Student: How can a small binder grip a site that mixes long, charged side chains with hydrophobic patches and loop backbone? The target is gamma-glutamylcyclotransferase from Pseudomonadota: MPEIAEGVIACIGWGSLIWNPRDLPMRGTWQDDGPLLPVEFARESGAKANQRGDKVTLVICPDTPRVRTCWALLDVPDLTTARQRLARREGIAKRWETDIGYWDYGSNAGAGREAATIGAWAAANRLAAVVWTNLPCKFDGKDTKPTGEQVVAFLRDLDDDKRPLAEAYVRQAPAAIDTPYRRMIAEQLGWHHRS

The starting 84-residue minibinder is: SAVTFRPTAEQRREIREELDRLQRITDEDRREDAAFFFLMDHPEIAAAFREFRAALGKPVGPPGGFPEDATAADVIELLRLLLQ

Here is the predicted structure of the unmutated complex.
């Protein structure tokens, strides 16, 4: 086992954390050699009780090819603070215990989707702990993975005031996030990668 | 009393400031987020909130989190109780 640097905590990123970290306390910049993870544009976000969402965001979900993600060190004193700061950046005020995944080398334990994969990657990179967003797939009010056709139809039907921000999210995702749904979105809506 | 926590003078000042801030937020979703982030930032007050919920026979949420059925009004009610 490689030696683990004390107090070195990282965050995994694959979406807007990369181009818009806001107040996430970063130490340095994003690295593009993170773990391979099954992420997909599979979460309808911004929905309210009688209102559909305003975009589709990237989440870890089942039955999709793995892609290279990014990572960055966090300038935080401990894992609890790391989870709370990621929760705050993500707007997760109530369910951060479940919706923020983690791995802790000291206890050799973690929780969240892909915790075993991320934990092995963290150990190989000498990290004391890692955090990531653990929001589930969601579509049309259900915690289920939509099909690519459903995602494209949803994005095509967005109101004109919502569509530019939804488009920006998809196009700004790193080129390495080359997912089946992203390819469908590019082919059918013209939303190609743009840095 | 529904809760055992007794805020310090500094904590009472913070609670009053938060109540004033929450009253100025008119959007319910934004107010709710602000209220629960305040609890996240103040562990002793968060523990008091869980105690308050338990005294009412309501869910207290997971460790390190809060129940889905709790609202900004619930947090405000606790904060006012703590200032009595």
């Amino acid at each position: 086992m490689p030696e683990i640097a004390e107090g070195v905590i990282a965050c995994i990123g694959w979406g807007s954390l990369i181009w818009n970290p806001r107040d996430l306390p970063m130490r340095g910049t994003w690295q593009d050699d993170g773990p391979l993870l099954p992420v997909e544009f599979a979460r309808e976000s911004g929905a309210k009780a009688n209102q559909r969402g305003d975009k589709v965001t990237l989440v870890i979900c089942p039955d999709t090819p793995r892609v290279r993600t990014c990572w960055a060190l966090l300038d935080v004193p401990d894992l609890t603070t790391a989870r709370q700061r990621l929760a705050r950046r993500e707007g997760i005020a109530k369910r951060w215990e479940t919706d923020i995944g983690y791995w802790d080398y000291g206890s050799n334990a973690g929780a969240g989707r892909e915790a075993a994969t991320i934990g092995a990657w963290a150990a190989a990179n000498r990290l004391a702990a890692v955090v990531w967003t653990n929001l589930p797939c969601k579509f049309d009010g259900k915690d289920t993975k939509p099909t690519g056709e459903q995602v494209v139809a949803f994005l095509r039907d967005l109101d004109d005031d919502k569509r530019p921000l939804a488009e920006a999210y998809v196009r700004q995702a790193p080129a390495a996030i080359d997912t089946p749904y992203r390819r469908m979105i590019a082919e059918q809506l013209g939303w190609h990668h743009r840095s | 009393s529904a809760v055992t926590f007794r805020p310090t003078a500094e904590q009472r000042r913070e609670i009053r400031e938060e109540l004033d801030r929450l009253q100025r937020i008119t959007d319910e979703d934004r107010r709710e987020d602000a209220a629960f982030f305040f609890l996240m930032d103040h562990p002793e007050i968060a523990a008091a909130f869980r105690e308050f919920r338990a005294a009412l026979g309501k869910p207290v949420g997971p460790p390190g989190g809060f129940p889905e059925d709790a609202t900004a009004a619930d947090v405000i009610e606790l904060l006012r109780l703590l200032l009595q």

Tutor: It has to pair charges and hydrogen bonds while covering nonpolar surface. Its second helix lies against target Gln84, Arg88 and Gly91 to Lys94, and a binder loop follows target Lys94 to Trp96. Every structure and effect here is computed, with no measurements behind it.

Student: What does G64L/E68D do to the binder?

Tutor: It is predicted to strengthen binding, and becomes the template, the design that later mutants build on and are compared with. Gly64 offered a backbone hydrogen bond to target Trp96; leucine rests against Trp96 and Glu97 and bonds through its backbone to Glu97. Asp68 keeps glutamate's links to target Lys94 and Arg95. Leucine's added surface is a plausible cause, though neither substitution is seen alone.

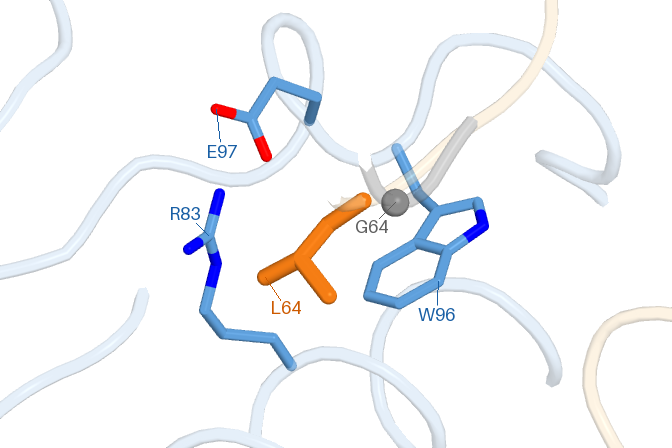
G64L near target Arg83, Trp96 and Glu97, with the old side chain gray, the new one orange and target residues blue. Dashes in these pictures mark polar contacts in a single prediction; only those that persist from model to model count as bonds in the text.

Student: And D33K/G65S?

Tutor: Predicted affinity is essentially unchanged, so the template stays. In the helix, Lys33 touches target Gly91 as well as Ala93, which aspartate already reached. In the loop, Ser65 hydrogen-bonds to the target's Lys94 backbone, where glycine only grazed the surface. These additions bring no evident net benefit.

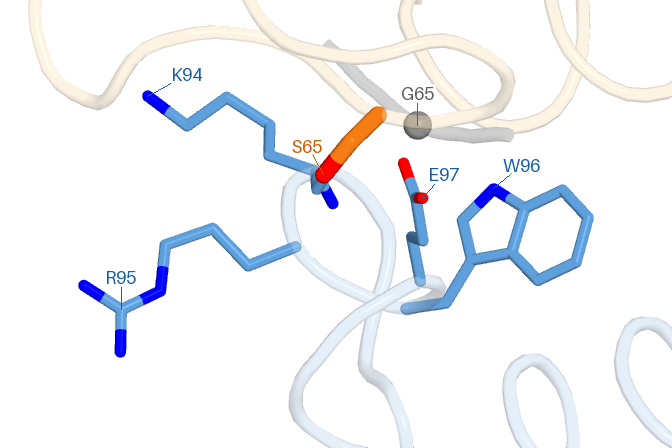
G65S beside target Lys94, Arg95, Trp96 and Glu97.

Student: What about P62G/F66W in the loop?

Tutor: It is expected to leave affinity about the same, and is not kept. Gly62 trades proline's contact with target Glu97 for a backbone hydrogen bond. Trp66 retains the backbone bond to target Lys94 but loses phenylalanine's packing there, so the larger ring appears to add little.

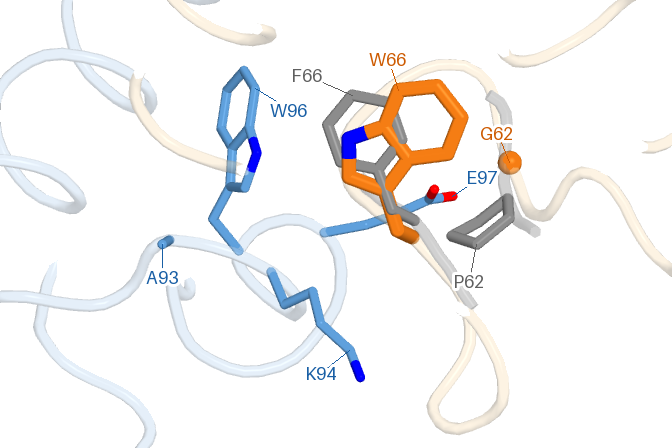
P62G/F66W with target Ala93, Lys94, Trp96 and Glu97.

Student: How does L64E/A70V fare?

Tutor: Predicted affinity decreases sharply. Glu64 gains a salt bridge to target Arg83 and still lies against Trp96 and Glu97, while loop residue Val70 keeps alanine's backbone bond to target Lys94. Binder Phe66 loses its packing against that lysine. Placing a carboxylate near Glu97 may cost more than the bridge repays, but valine could also be responsible.

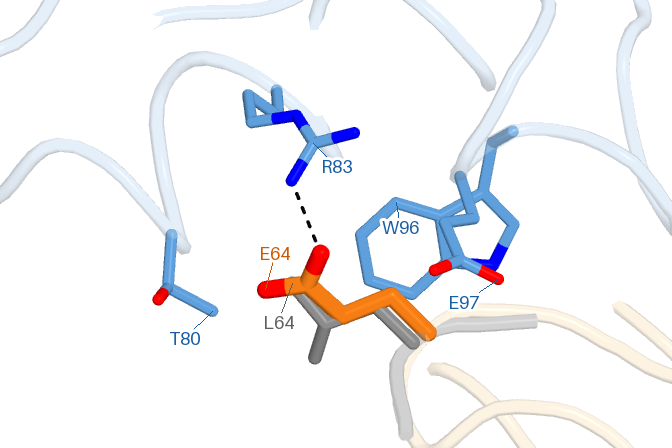
L64E among target Thr80, Arg83, Trp96 and Glu97.

Student: What happens with E32Y/D33I in the helix?

Tutor: The pair is predicted to weaken binding greatly, and no reliable complex emerges. In the template, Glu32 forms a salt bridge with target Lys94 and Asp33 touches Ala93. Removing both acids may make the helix a poorer match for this basic region.

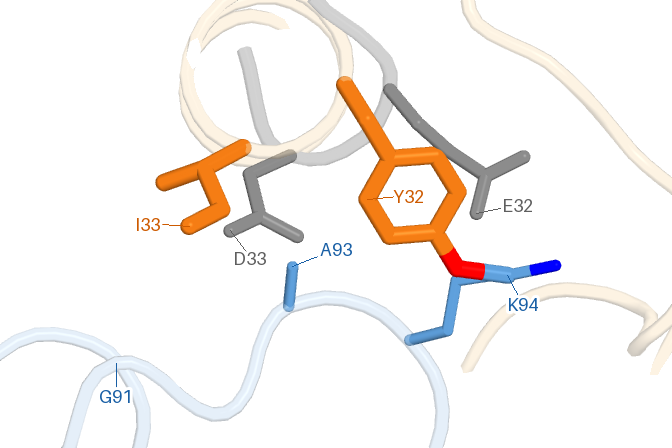
E32Y/D33I near target Gly91, Ala93 and Lys94.

Student: And D41M/D68E?

Tutor: It is expected to reduce affinity severely, leaving the binder's placement uncertain. Helix residue Asp41 paired with target Arg88, which neutral methionine cannot do. Glutamate at 68 already paired with target Arg95 in the starting design, so suspicion falls on D41M, without proof.

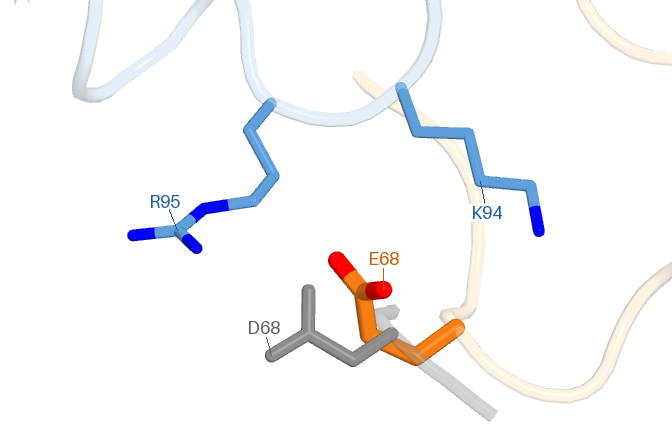
D68E beside target Lys94 and Arg95.

Student: What follows from F37H/L64M?

Tutor: A large decrease in predicted affinity. Phe37, in the helix, covers target Arg88, Gly91, Ile92 and Ala93; the smaller, more polar histidine no longer reaches Ile92. Binder Asp33 and Phe36 also lose touch with Ala93. Met64 keeps much of leucine's contact with target Trp96 and Glu97, so a looser helix is the likelier explanation.

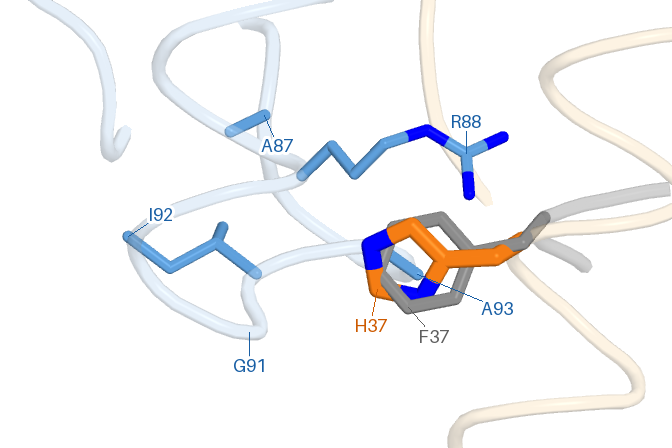
F37H against target Ala87, Arg88, Gly91, Ile92 and Ala93.

Student: How about F37I/D68Y?

Tutor: This mutant is predicted to weaken binding substantially, with no trustworthy arrangement to inspect. Branched isoleucine may fit poorly where a flat ring lay across target Gly91 to Ala93, and tyrosine cannot reproduce Asp68's salt bridge to target Arg95. Either could matter.

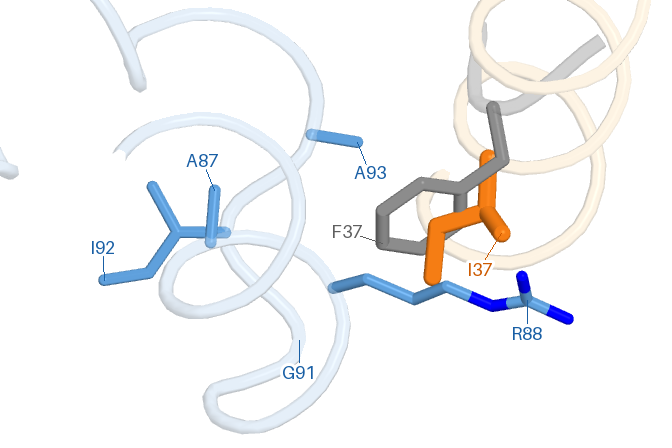
F37I with target Ala87, Arg88, Gly91, Ile92 and Ala93.

Student: What does G65W/F66Q give?

Tutor: Predicted affinity decreases. Trp65 leans on target Arg95, and Gln66 preserves phenylalanine's contacts with target Lys94. However, binder Pro62 loses contact with target Glu97, and Leu64 loses a backbone bond to it. The bulky indole may displace the loop.

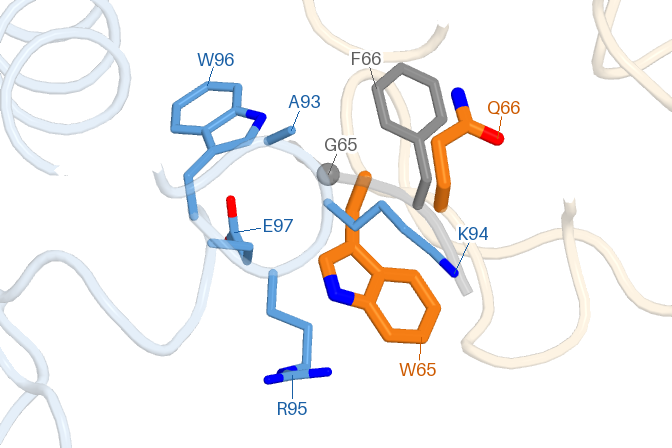
G65W/F66Q beside target Ala93 through Glu97.

Student: And G65S/F66P?

Tutor: It is predicted to strengthen binding greatly, and becomes the new template. Ser65 now nestles against target Trp96 and Glu97, hydrogen-bonding to Glu97 through both backbone and side chain. Pro66 still touches target Lys94, although phenylalanine's backbone bond is gone, as is a Leu64 backbone bond to Glu97. Serine gave no gain alongside D33K, where it bonded to Lys94 instead. Proline's restricted backbone may steer it toward Glu97, but the individual contributions are unresolved.

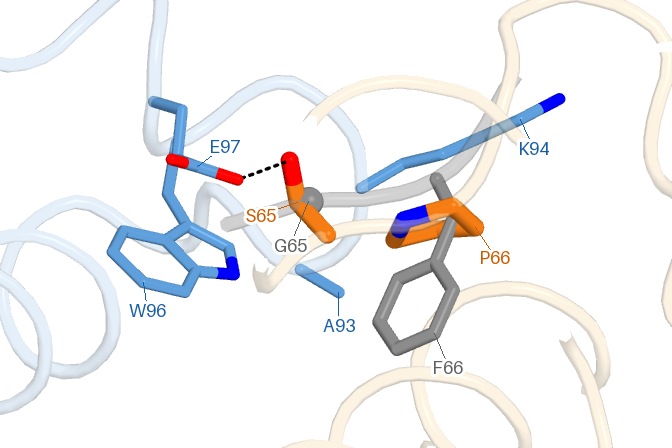
G65S/F66P with target Ala93, Lys94, Trp96 and Glu97.

Student: What does F37I/S65D do to that template?

Tutor: Predicted affinity falls steeply, and the complex cannot be modelled with confidence. The ring at 37 is again missing. Aspartate also replaces a hydroxyl that bonded to target Glu97 with a charge that would probably repel it.

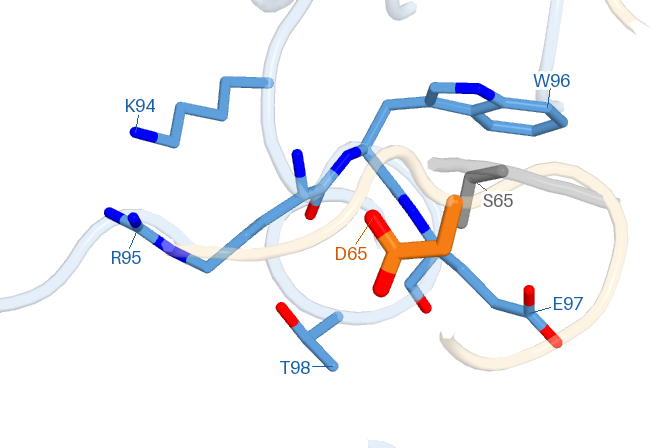
S65D near target Lys94 through Thr98.

Student: And P62Y/S65T?

Tutor: Together they are expected to reduce affinity markedly. Tyr62 only brushes target Glu97, where proline sat against it. Thr65 still contacts target Trp96 and Glu97 but loses serine's hydrogen bonds. Its extra methyl may spoil the geometry even though the hydroxyl survives.

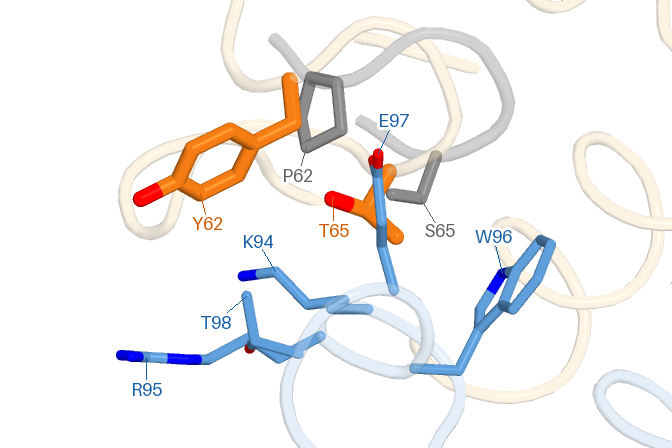
P62Y/S65T alongside target Lys94 through Thr98.

Student: What about F36E/D68N?

Tutor: Binding is predicted to weaken greatly, with no dependable binding mode. Helix residue Phe36 lay against target Ala93 and Lys94, and glutamate offers much less nonpolar surface. Asparagine keeps Asp68's shape but lacks the charge that paired with target Arg95. Both are plausible costs.

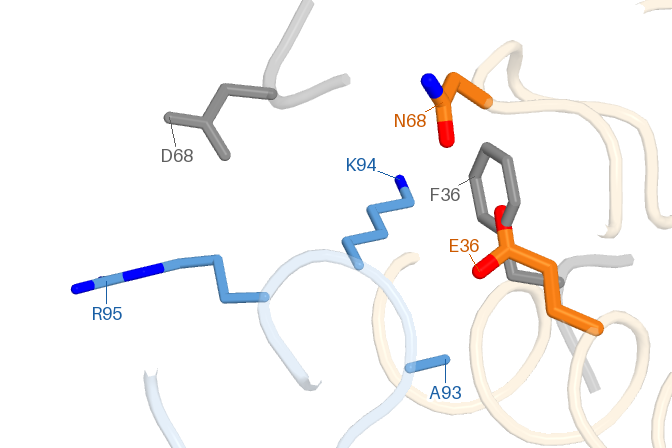
F36E/D68N near target Ala93, Lys94 and Arg95.

Student: How does L64Y/A70Q compare?

Tutor: It is expected to reduce affinity heavily, and its position on the target is unclear. Tyrosine may be too large for leucine's place against target Trp96 and Glu97. Ala70 bonded to target Lys94 through its backbone, which glutamine could also do, so the old contacts do not settle the cause.

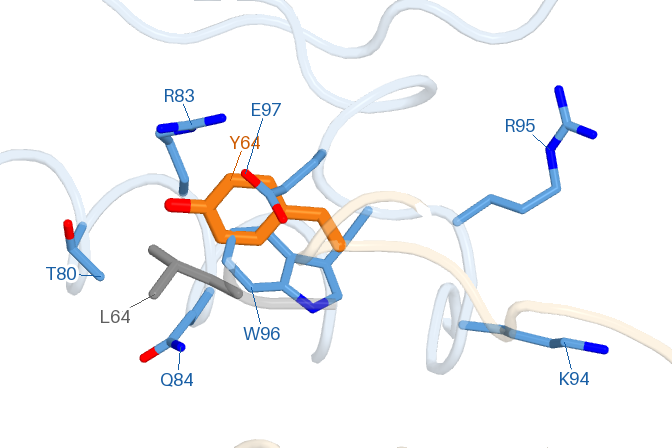
L64Y, laid onto the earlier design's pose, with target Thr80, Arg83, Gln84 and Lys94 through Glu97.

Student: And E32Q/F37W?

Tutor: Predicted affinity drops a long way, again without a credible complex. Glu32 has only marginal contact with target Lys94 in this template, though its charge may still help. Tryptophan may overfill the space Phe37 occupied between target Arg88 and Ala93.

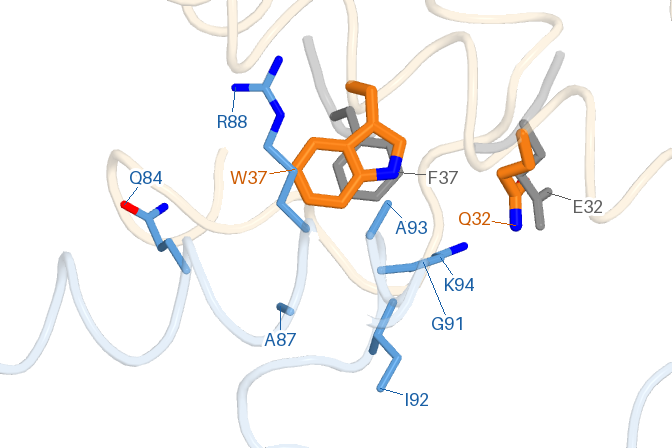
E32Q/F37W with target Gln84, Ala87, Arg88 and Gly91 through Lys94.

Student: Which design comes out best overall?

Tutor: The one carrying G64L/G65S/F66P/E68D, whose predicted affinity is far above the start's and whose interface is confidently modelled: SAVTFRPTAEQRREIREELDRLQRITDEDRREDAAFFFLMDHPEIAAAFREFRAALGKPVGPPLSPPDDATAADVIELLRLLLQ

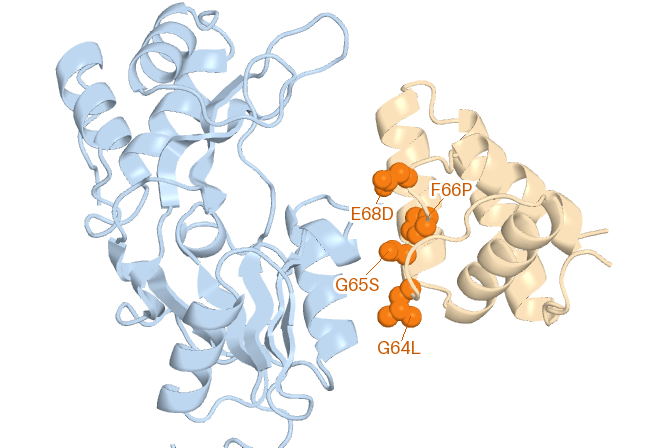
The final complex, with the target pale blue, the binder pale orange and side chains that differ from the start as orange spheres.

Student: So what does this target want from a binder?

Tutor: In the helix, the predictions favor Phe37 across target Arg88 and Gly91 to Ala93, flanked by nonpolar Phe36 against Ala93 and Lys94, and Met40 against Gln84 and Trp96. They favor binder acids facing the target's bases: Asp41 with Arg88, Asp68 with Arg95, and Asp27 with Lys48. In the loop, they favor Pro62 and Leu64 along the target's Trp96 and Glu97 surface, a small hydrogen-bonding serine at 65 followed by proline, and backbone bonds from 68 and 70 to target Lys94.

They argue against replacing Phe37, removing the acids at 41 and 68, or putting bulky rings or negative charge at 64 and 65. Because the substitutions came in pairs, each of these warnings is an inference.